The target is a DNA-binding protein from Pseudomonas.

Target sequence: MSKKITYEELMGLIAEAAVNHQQAETQRNSLRRELNALYKTYFTAYGHPYPNEPRKRIDPEDERFSGVLRFTDAAFQRWLAARYLTTSTKRKMRTLIQRLERSL

Starting nanobody, numbered sequentially along the chain: DVQLVESGGGLVQPGGSLRLSCVASGFTVSKYVMGWVRQAPGKGLEWVSYISSRGITYYADSVEGRFAISRDNAKNTLYLQMNRLKPEDTAVYYCAKEYDDTLGSYQGPWQIAGQGTQVTVSS

The predicted pose of the binder on its target:
Amino acid sequence: MSKKITYEELMGLIAEAAVNHQQAETQRNSLRRELNALYKTYFTAYGHPYPNEPRKRIDPEDERFSGVLRFTDAAFQRWLAARYLTTSTKRKMRTLIQRLERSL
Amino acid sequence: DVQLVESGGGLVQPGGSLRLSCVASGFTVSKYVMGWVRQAPGKGLEWVSYISSRGITYYADSVEGRFAISRDNAKNTLYLQMNRLKPEDTAVYYCAKEYDDTLGSYQGPWQIAGQGTQVTVSS
């Protein structure tokens, strides 16, 4: 059973959740830009392994990509964590909004 | 030719446990972000859990604390241990491979290649 909550308390929780989600989304997007810049930095310095296909997807099975994957791994893991937080904060915000909708 | 074969589903009472398996072929599980998604009757796909190439695990809020994702790299197999099952967990569960590109976005949904395994939680 959920506790009874006032309209003002619920609106406060929604506002906090919305700010948390916005901050998580901004961080995810910033970390993605950093990751993409690291790919570009690596390929500029060492060449793309498929120069006629510069948009070829990075394939972990392909040893020609092992260098760029090692170079970018830490940034990739940070971005992945930020993506998770973005999803988690979005779901929390939507759950609170759905609670408000049921109370109207 | 990527293949994912899910198994381990079944009918279980609320509070029960199941362990799902996903045997992969055509690629190396440990080199990708791997995960489980599910589809409840009449609903869209919902992500459940994923595990990064470094073994870091992530869970949807609805399953955190109850489910545990893991993998066995020697068997090229992904697992989902599901505990304290609830009727809401009833769904077809799919193993999925995620991929990345240099443009910083997903290209389409999680790559699902298997038939899934049915989990039914009912009294």

All structures and binding outcomes here come from computed models of the complex, not from measurements.

The first design makes the change Y58N in the binder, where the tyrosine lies against L80, A81 and Y84 on a target helix. It ranks far worse than the starting nanobody, which remains the current lead, and the prediction cannot place it reliably on the target. A small, polar asparagine probably cannot cover this hydrophobic patch as an aromatic ring does.

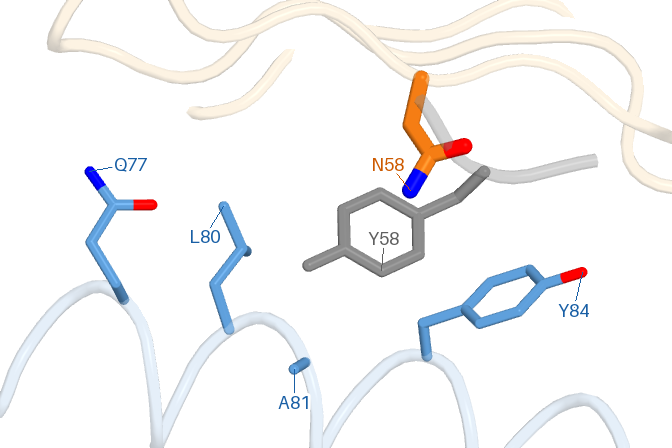
Y58N beside target Q77, L80, A81 and Y84, with the old side chain in gray, the new one in orange and target residues in blue. The close-ups each come from a single predicted structure, whose polar contacts are dashed; the text goes by what most predictions agree on, which may be fewer bonds.

K31W replaces a binder lysine that rests against target P60. The design scores below the current lead. Its placement is uncertain, so the tryptophan's contacts are unknown, but a rigid indole may fit beside this target loop less easily than a flexible, charged lysine.

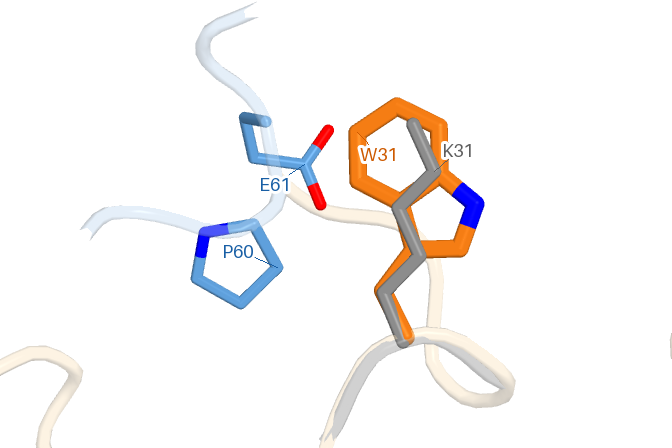
K31W with target P60 and E61.

Y58I and G104E come together. Binder Y58 covers target L80, A81 and Y84, while G104 has no consistent partner. The pair comes out behind in the prediction, with no dependable binding geometry. Isoleucine keeps the hydrophobic character but lacks the ring's flat face, and glutamate adds bulk and charge to a binder loop; either could be responsible.

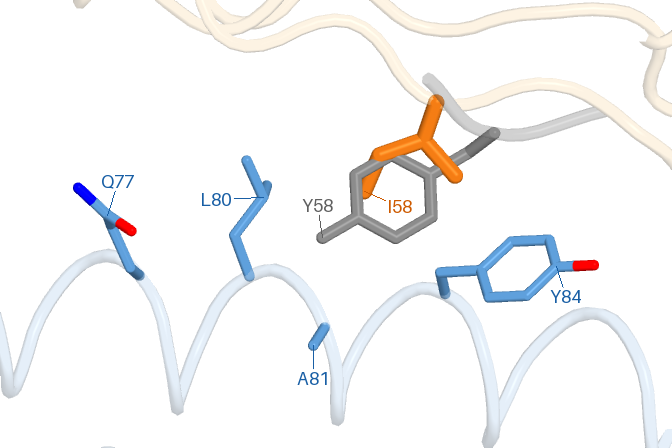
Y58I with target L80, A81 and Y84.

The next design combines Y32M, T102V and Q107D. Binder Y32 hydrogen-bonds to target D59 and leans on P60 and E61, T102 meets target Y39, and Q107 lies along target R57. It underperforms badly in silico, and no clear docking arrangement emerges. Losing the hydroxyl groups at binder positions 32 and 102 may matter, though the three changes cannot be separated.

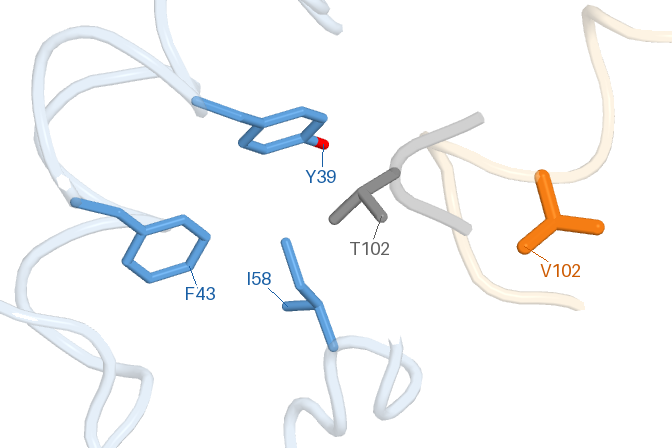
T102V with target Y39, F43 and I58.

F27I alters a binder phenylalanine that only grazes target E61. This design ranks better and becomes the current lead, so I27 is carried forward. The isoleucine has the same marginal contact with E61, which leaves the gain unexplained by the interface. An indirect effect on the shape of the binder's first binding loop is possible.

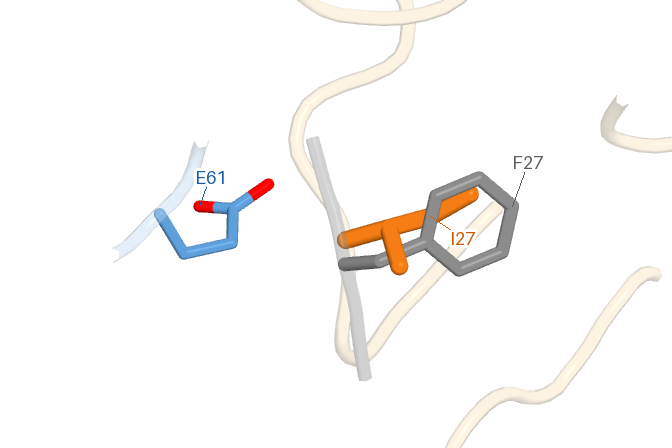
F27I with target E61.

I27N is paired with R54L. Binder I27 sits at the edge of target E61, while R54 forms a salt bridge with target D73 and lies against Q77. The result scores far below the current lead. N27 remains peripheral, and L54 keeps the Q77 contact but loses the salt bridge, a plausible cost of removing the charge. Elsewhere, binder Y99 leaves target R57, and binder D100 replaces T102 against target Y39.

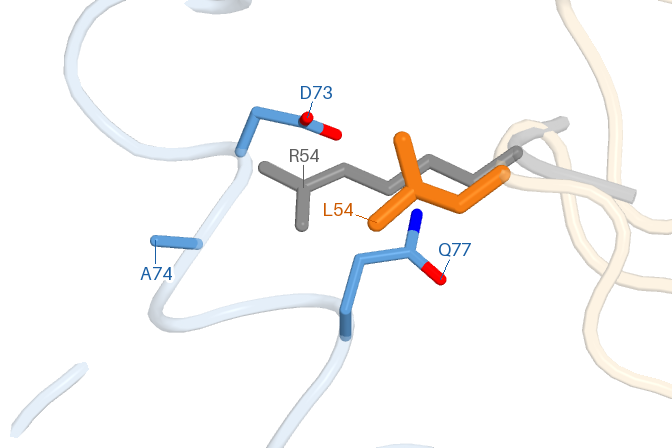
R54L with target D73, A74 and Q77.

S53N and Y58R change a binder serine that hydrogen-bonds to target Q77 and the tyrosine over target L80, A81 and Y84. The design comes out far behind, and its position on the target is unresolved. Since Y58N alone is already damaging, a charged arginine on that hydrophobic patch is the likelier cause, although S53N is not tested separately.

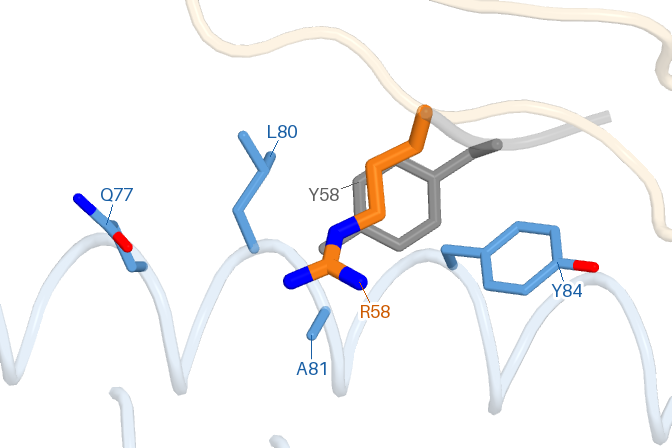
Y58R with target Q77, L80, A81 and Y84.

Another design carries S52T, S53M and L103I. Both binder serines hydrogen-bond to target Q77, and L103 sits against target I58. It ranks far worse than the current lead and yields no trustworthy model of the complex. Methionine cannot reproduce serine's hydroxyl bond, and threonine and isoleucine both branch close to the backbone, which may crowd their loops.

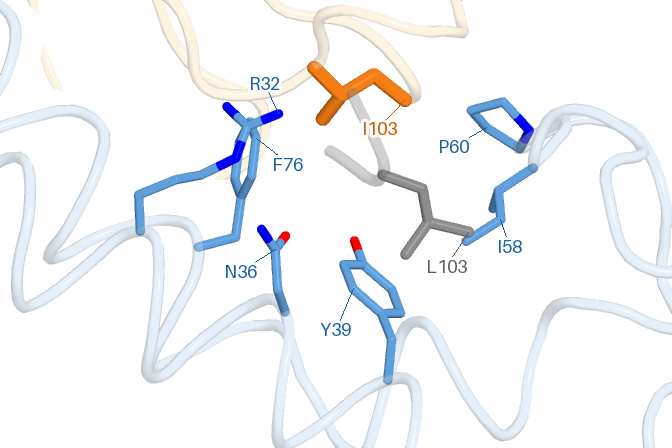
L103I with target R32, N36, Y39, I58, P60 and F76.

Y59W and L103K are made together. Binder Y59 hydrogen-bonds through its backbone to target Y84, and L103 contacts target I58. Predicted to bind more tightly, this design becomes the current lead with both changes. W59 keeps the backbone bond, while K103 gives up I58 and just brushes target R32. Binder Y106 gains a backbone hydrogen bond to target R83, and binder D100 loses contact with target F76. The benefit may come from the long third binding loop resettling, but neither change can be credited alone.

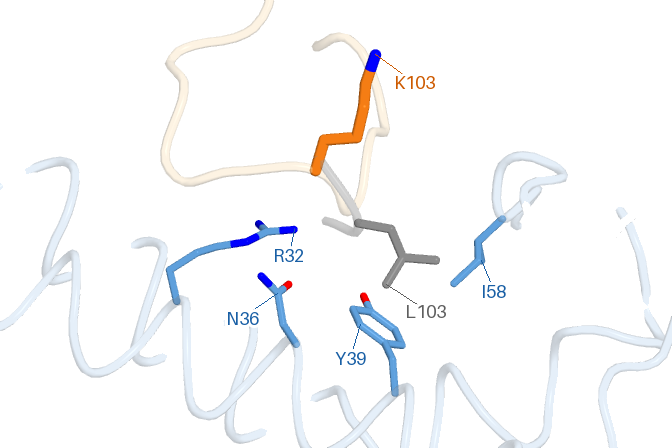
L103K with target R32, N36, Y39 and I58.

T28Y, S53K and Y58T affect separate parts of the interface. Binder T28 hydrogen-bonds to target E61 through both backbone and side chain, S53 bonds to target Q77, and Y58 covers target L80, A81 and Y84. The design falls far behind in the prediction and cannot be placed with confidence. Large side chains may disrupt the short-range polar contacts, while threonine probably leaves much of the hydrophobic patch bare.

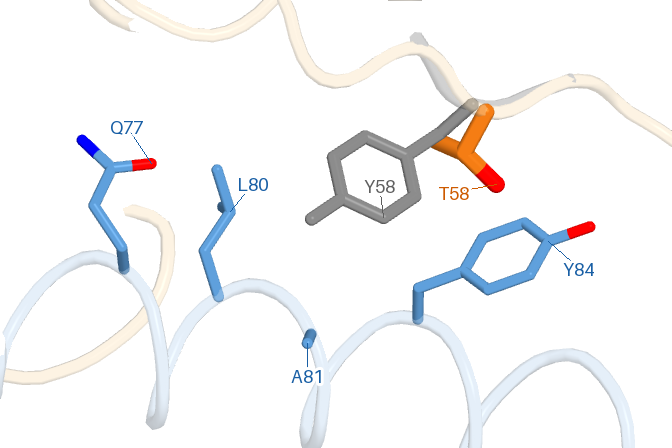
Y58T with target L80, A81 and Y84.

The next combination is Y58F, Y99T and G104T. Binder Y58 occupies that same patch, Y99 lies against target R57 and hydrogen-bonds to it, and G104 lightly touches target R32 and W79. It scores far below the current lead. F58 still contacts target L80, A81 and Y84, but T99 hardly reaches R57, T104 only skims R32, and binder Y106 loses its backbone bond to target R83. That pattern points toward the third-loop changes, without showing that the Y58 hydroxyl is dispensable.

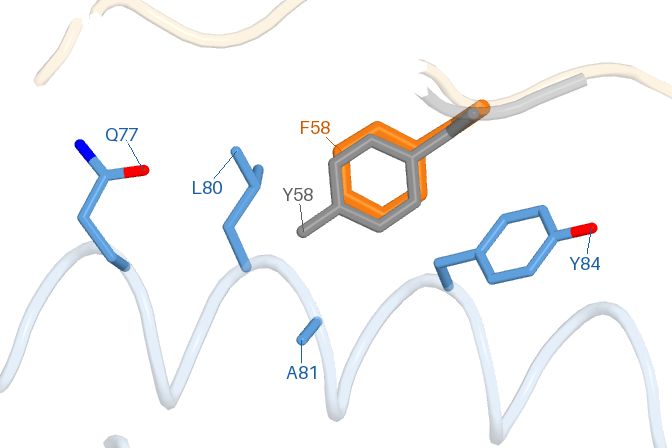
Y58F with target L80, A81 and Y84.

S52N and D101Q each lengthen a polar binder side chain. S52 hydrogen-bonds to target Q77, and in the current lead D101 makes only faint contact with target R32. The design ranks far worse, with no reliable binding mode. Asparagine may be too large for the serine's place, or the aspartate's charge may be useful near the target's arginines.

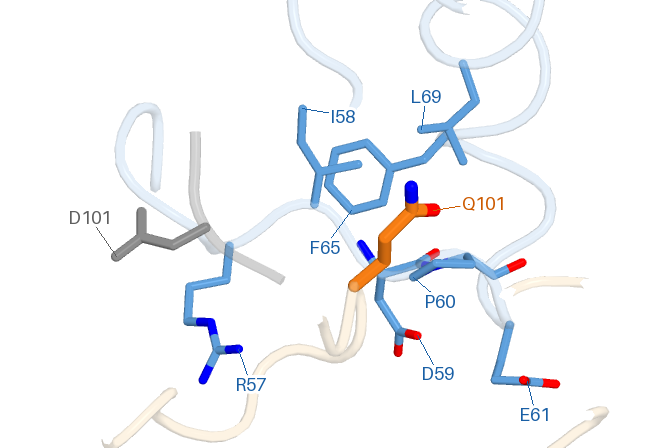
D101Q with target R57, I58, D59, P60 and E61.

G104W and Q107W put two tryptophans into the binder's third loop. G104 is on the fringe of target R32 and W79, and Q107 now rests against target R83. In silico, the pair underperforms by a wide margin. The model offers no credible contacts to inspect, but so much added bulk could keep the loop from seating.

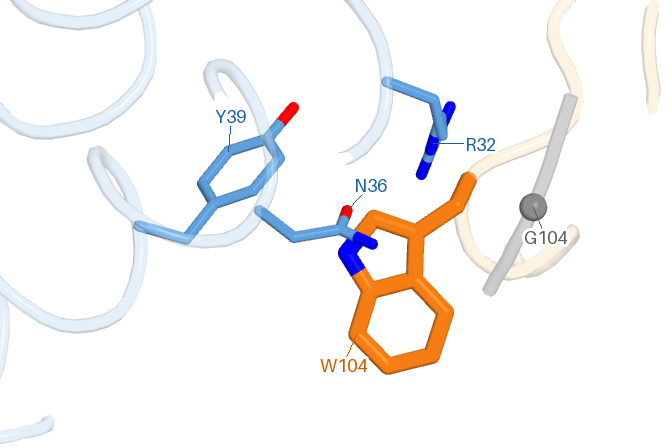
G104W with target R32, N36 and Y39.

W59Y restores the earlier tyrosine, alongside G104D. Binder W59 makes a backbone hydrogen bond to target Y84, and G104 grazes target R32 and W79. The design is predicted to bind more weakly. Neither new residue holds a lasting target contact, binder Y99 comes off target R57, and binder Y106 loses its bond to target R83. Tyrosine does make the Y84 bond in the starting nanobody, so its loss here suggests a wider shift of the binder.

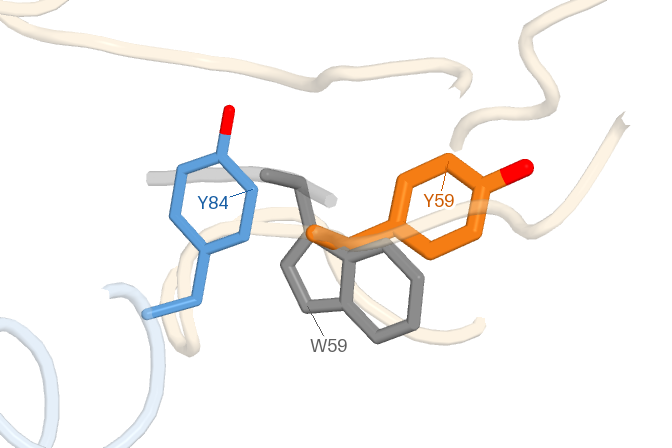
W59Y with target Y84.

I56L, E98D and G104E are introduced together. Binder I56 brushes target Q77, E98 forms a salt bridge with target R83, and G104 sits just within reach of target R32 and W79. This design ranks worse. L56 stays marginal, D98 keeps the salt bridge, and E104 only skims target R32 and N36. Binder W47 gains contact with target T87, but Y106 again loses its backbone bond to R83. The added acid finds no salt bridge and may instead disturb the loop.

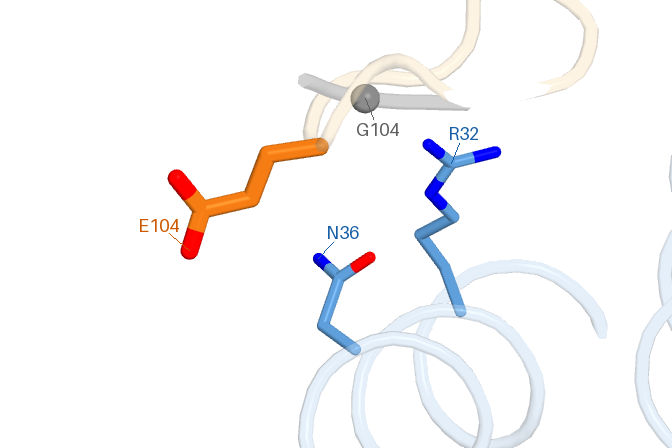
G104E with target R32 and N36.

T28R and G104R place arginines at the binder threonine that hydrogen-bonds to target E61 and the glycine bordering target R32 and W79. The prediction puts this design far behind and leaves its orientation in doubt. Despite its complementary charge, arginine may be too long to replace threonine against E61, and at binder position 104 it could repel target R32.

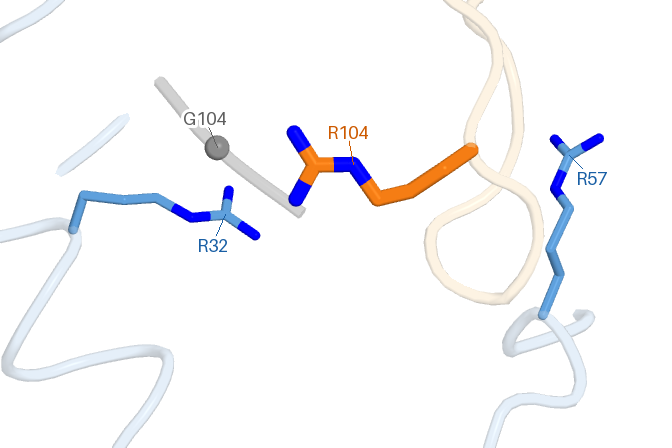
G104R with target R32 and R57.

Y32T is combined with R54W. In the current lead, binder Y32 lies over target P60 and E61 and hydrogen-bonds to E61, while R54 pairs with target D73 and contacts Q77. The design scores far lower, and no convincing complex is modelled. Threonine probably covers less of the target loop, and tryptophan cannot form the salt bridge, so both sites may suffer.

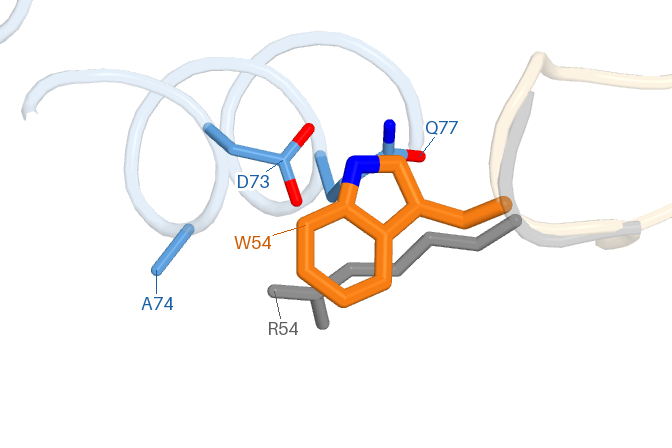
R54W with target D73, A74 and Q77.

S53N, D100Y and P109E form the next design. Binder S53 hydrogen-bonds to target Q77, D100 makes only glancing contact with target R57, I58 and P60, and P109 has no regular partner. It ranks far better, and all three changes pass into the current lead.

N53 now hydrogen-bonds to target D73 as well as Q77, Y100 nestles among target I58, P60, L69 and F76, and E109 forms a salt bridge with target R57. Binder D101 also pairs with R57, and binder Y106 meets target N29 and hydrogen-bonds to R33. The Y106 backbone bond to target R83 is lost, as is the contact of binder Y50 with target L80. A likely reading is that a ring suits the hydrophobic pocket better than a carboxylate, while the new polar contacts add support. The share due to each change is unknown.

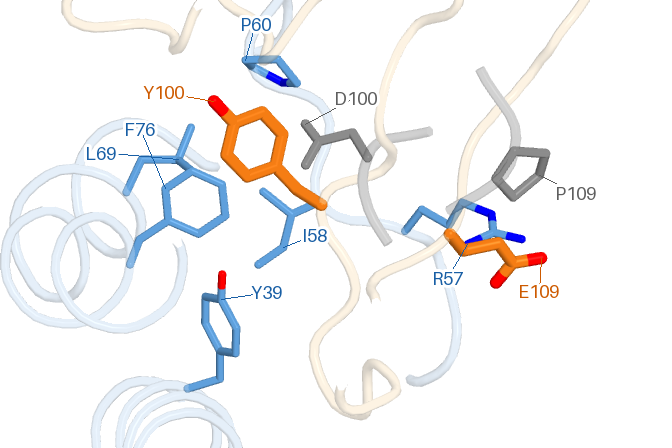
D100Y and P109E with target Y39, R57, I58, P60, L69 and F76.

Y58S and E98D shorten two binder side chains. Y58 covers target L80, A81 and Y84, and E98 lies against target W79 while pairing with R83. The design comes out far behind in the prediction. S58 scarcely reaches Y84, and D98 keeps its salt bridge but loses W79. Also gone are the salt bridge from binder K31 to target E61 and the hydrogen bonds from binder N53 and Y106 to target D73 and R33, respectively. Losing the ring is probably a major cost, as with Y58N, though the shorter acid may contribute.

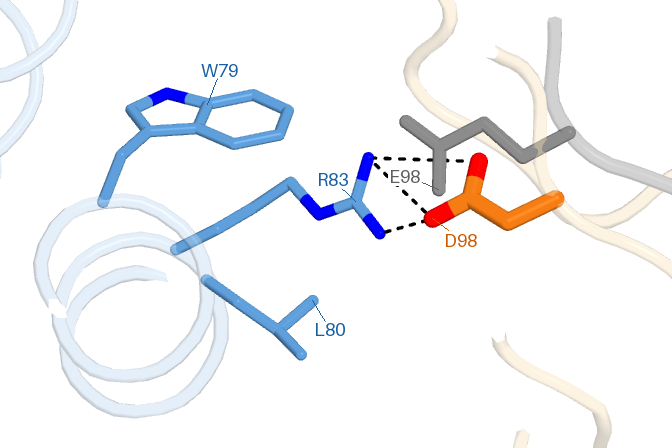
E98D with target W79, L80 and R83.

The best design overall carries F27I, S53N, Y59W, D100Y, L103K and P109E. It ranks far better than the starting nanobody, and its interface is predicted with confidence.

Its sequence is: DVQLVESGGGLVQPGGSLRLSCVASGITVSKYVMGWVRQAPGKGLEWVSYISNRGITYWADSVEGRFAISRDNAKNTLYLQMNRLKPEDTAVYYCAKEYYDTKGSYQGEWQIAGQGTQVTVSS

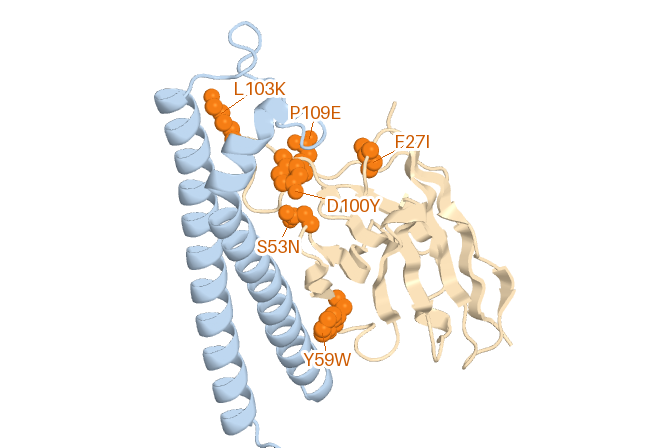
The whole final complex, with the target in pale blue, the binder in pale orange and side chains that differ from the start as orange spheres.

Against this target, the predictions favor aromatic side chains on two hydrophobic surfaces: binder Y58 over target L80, A81 and Y84, and binder Y100 among target I58, P60, L69 and F76. The case for Y58 includes a change made alone, whereas Y100 arrives with two others. Between these sites, binder V33 contacts target F76 and L80.

Around that core, the models favor complementary charges and compact hydrogen-bonding groups. Binder R54 pairs with target D73, E98 with target R83, and D101 and E109 with target R57. A small polar residue at binder position 53 serves target Q77, with asparagine also reaching D73. Binder T28, K31 and Y32 hold the target loop at P60 and E61. Isoleucine is preferred to phenylalanine at binder position 27, and W59 and K103 are favored as a pair.

The predictions argue against shrinking binder Y58, removing the charge of R54, or putting long side chains at positions 28 and 53. They also favor keeping binder G104, whose backbone hydrogen-bonds to target R32 and N36 in the best design, since every design that replaces it ranks worse. Apart from Y58, these cautions rest on combined changes and are less certain for any one position.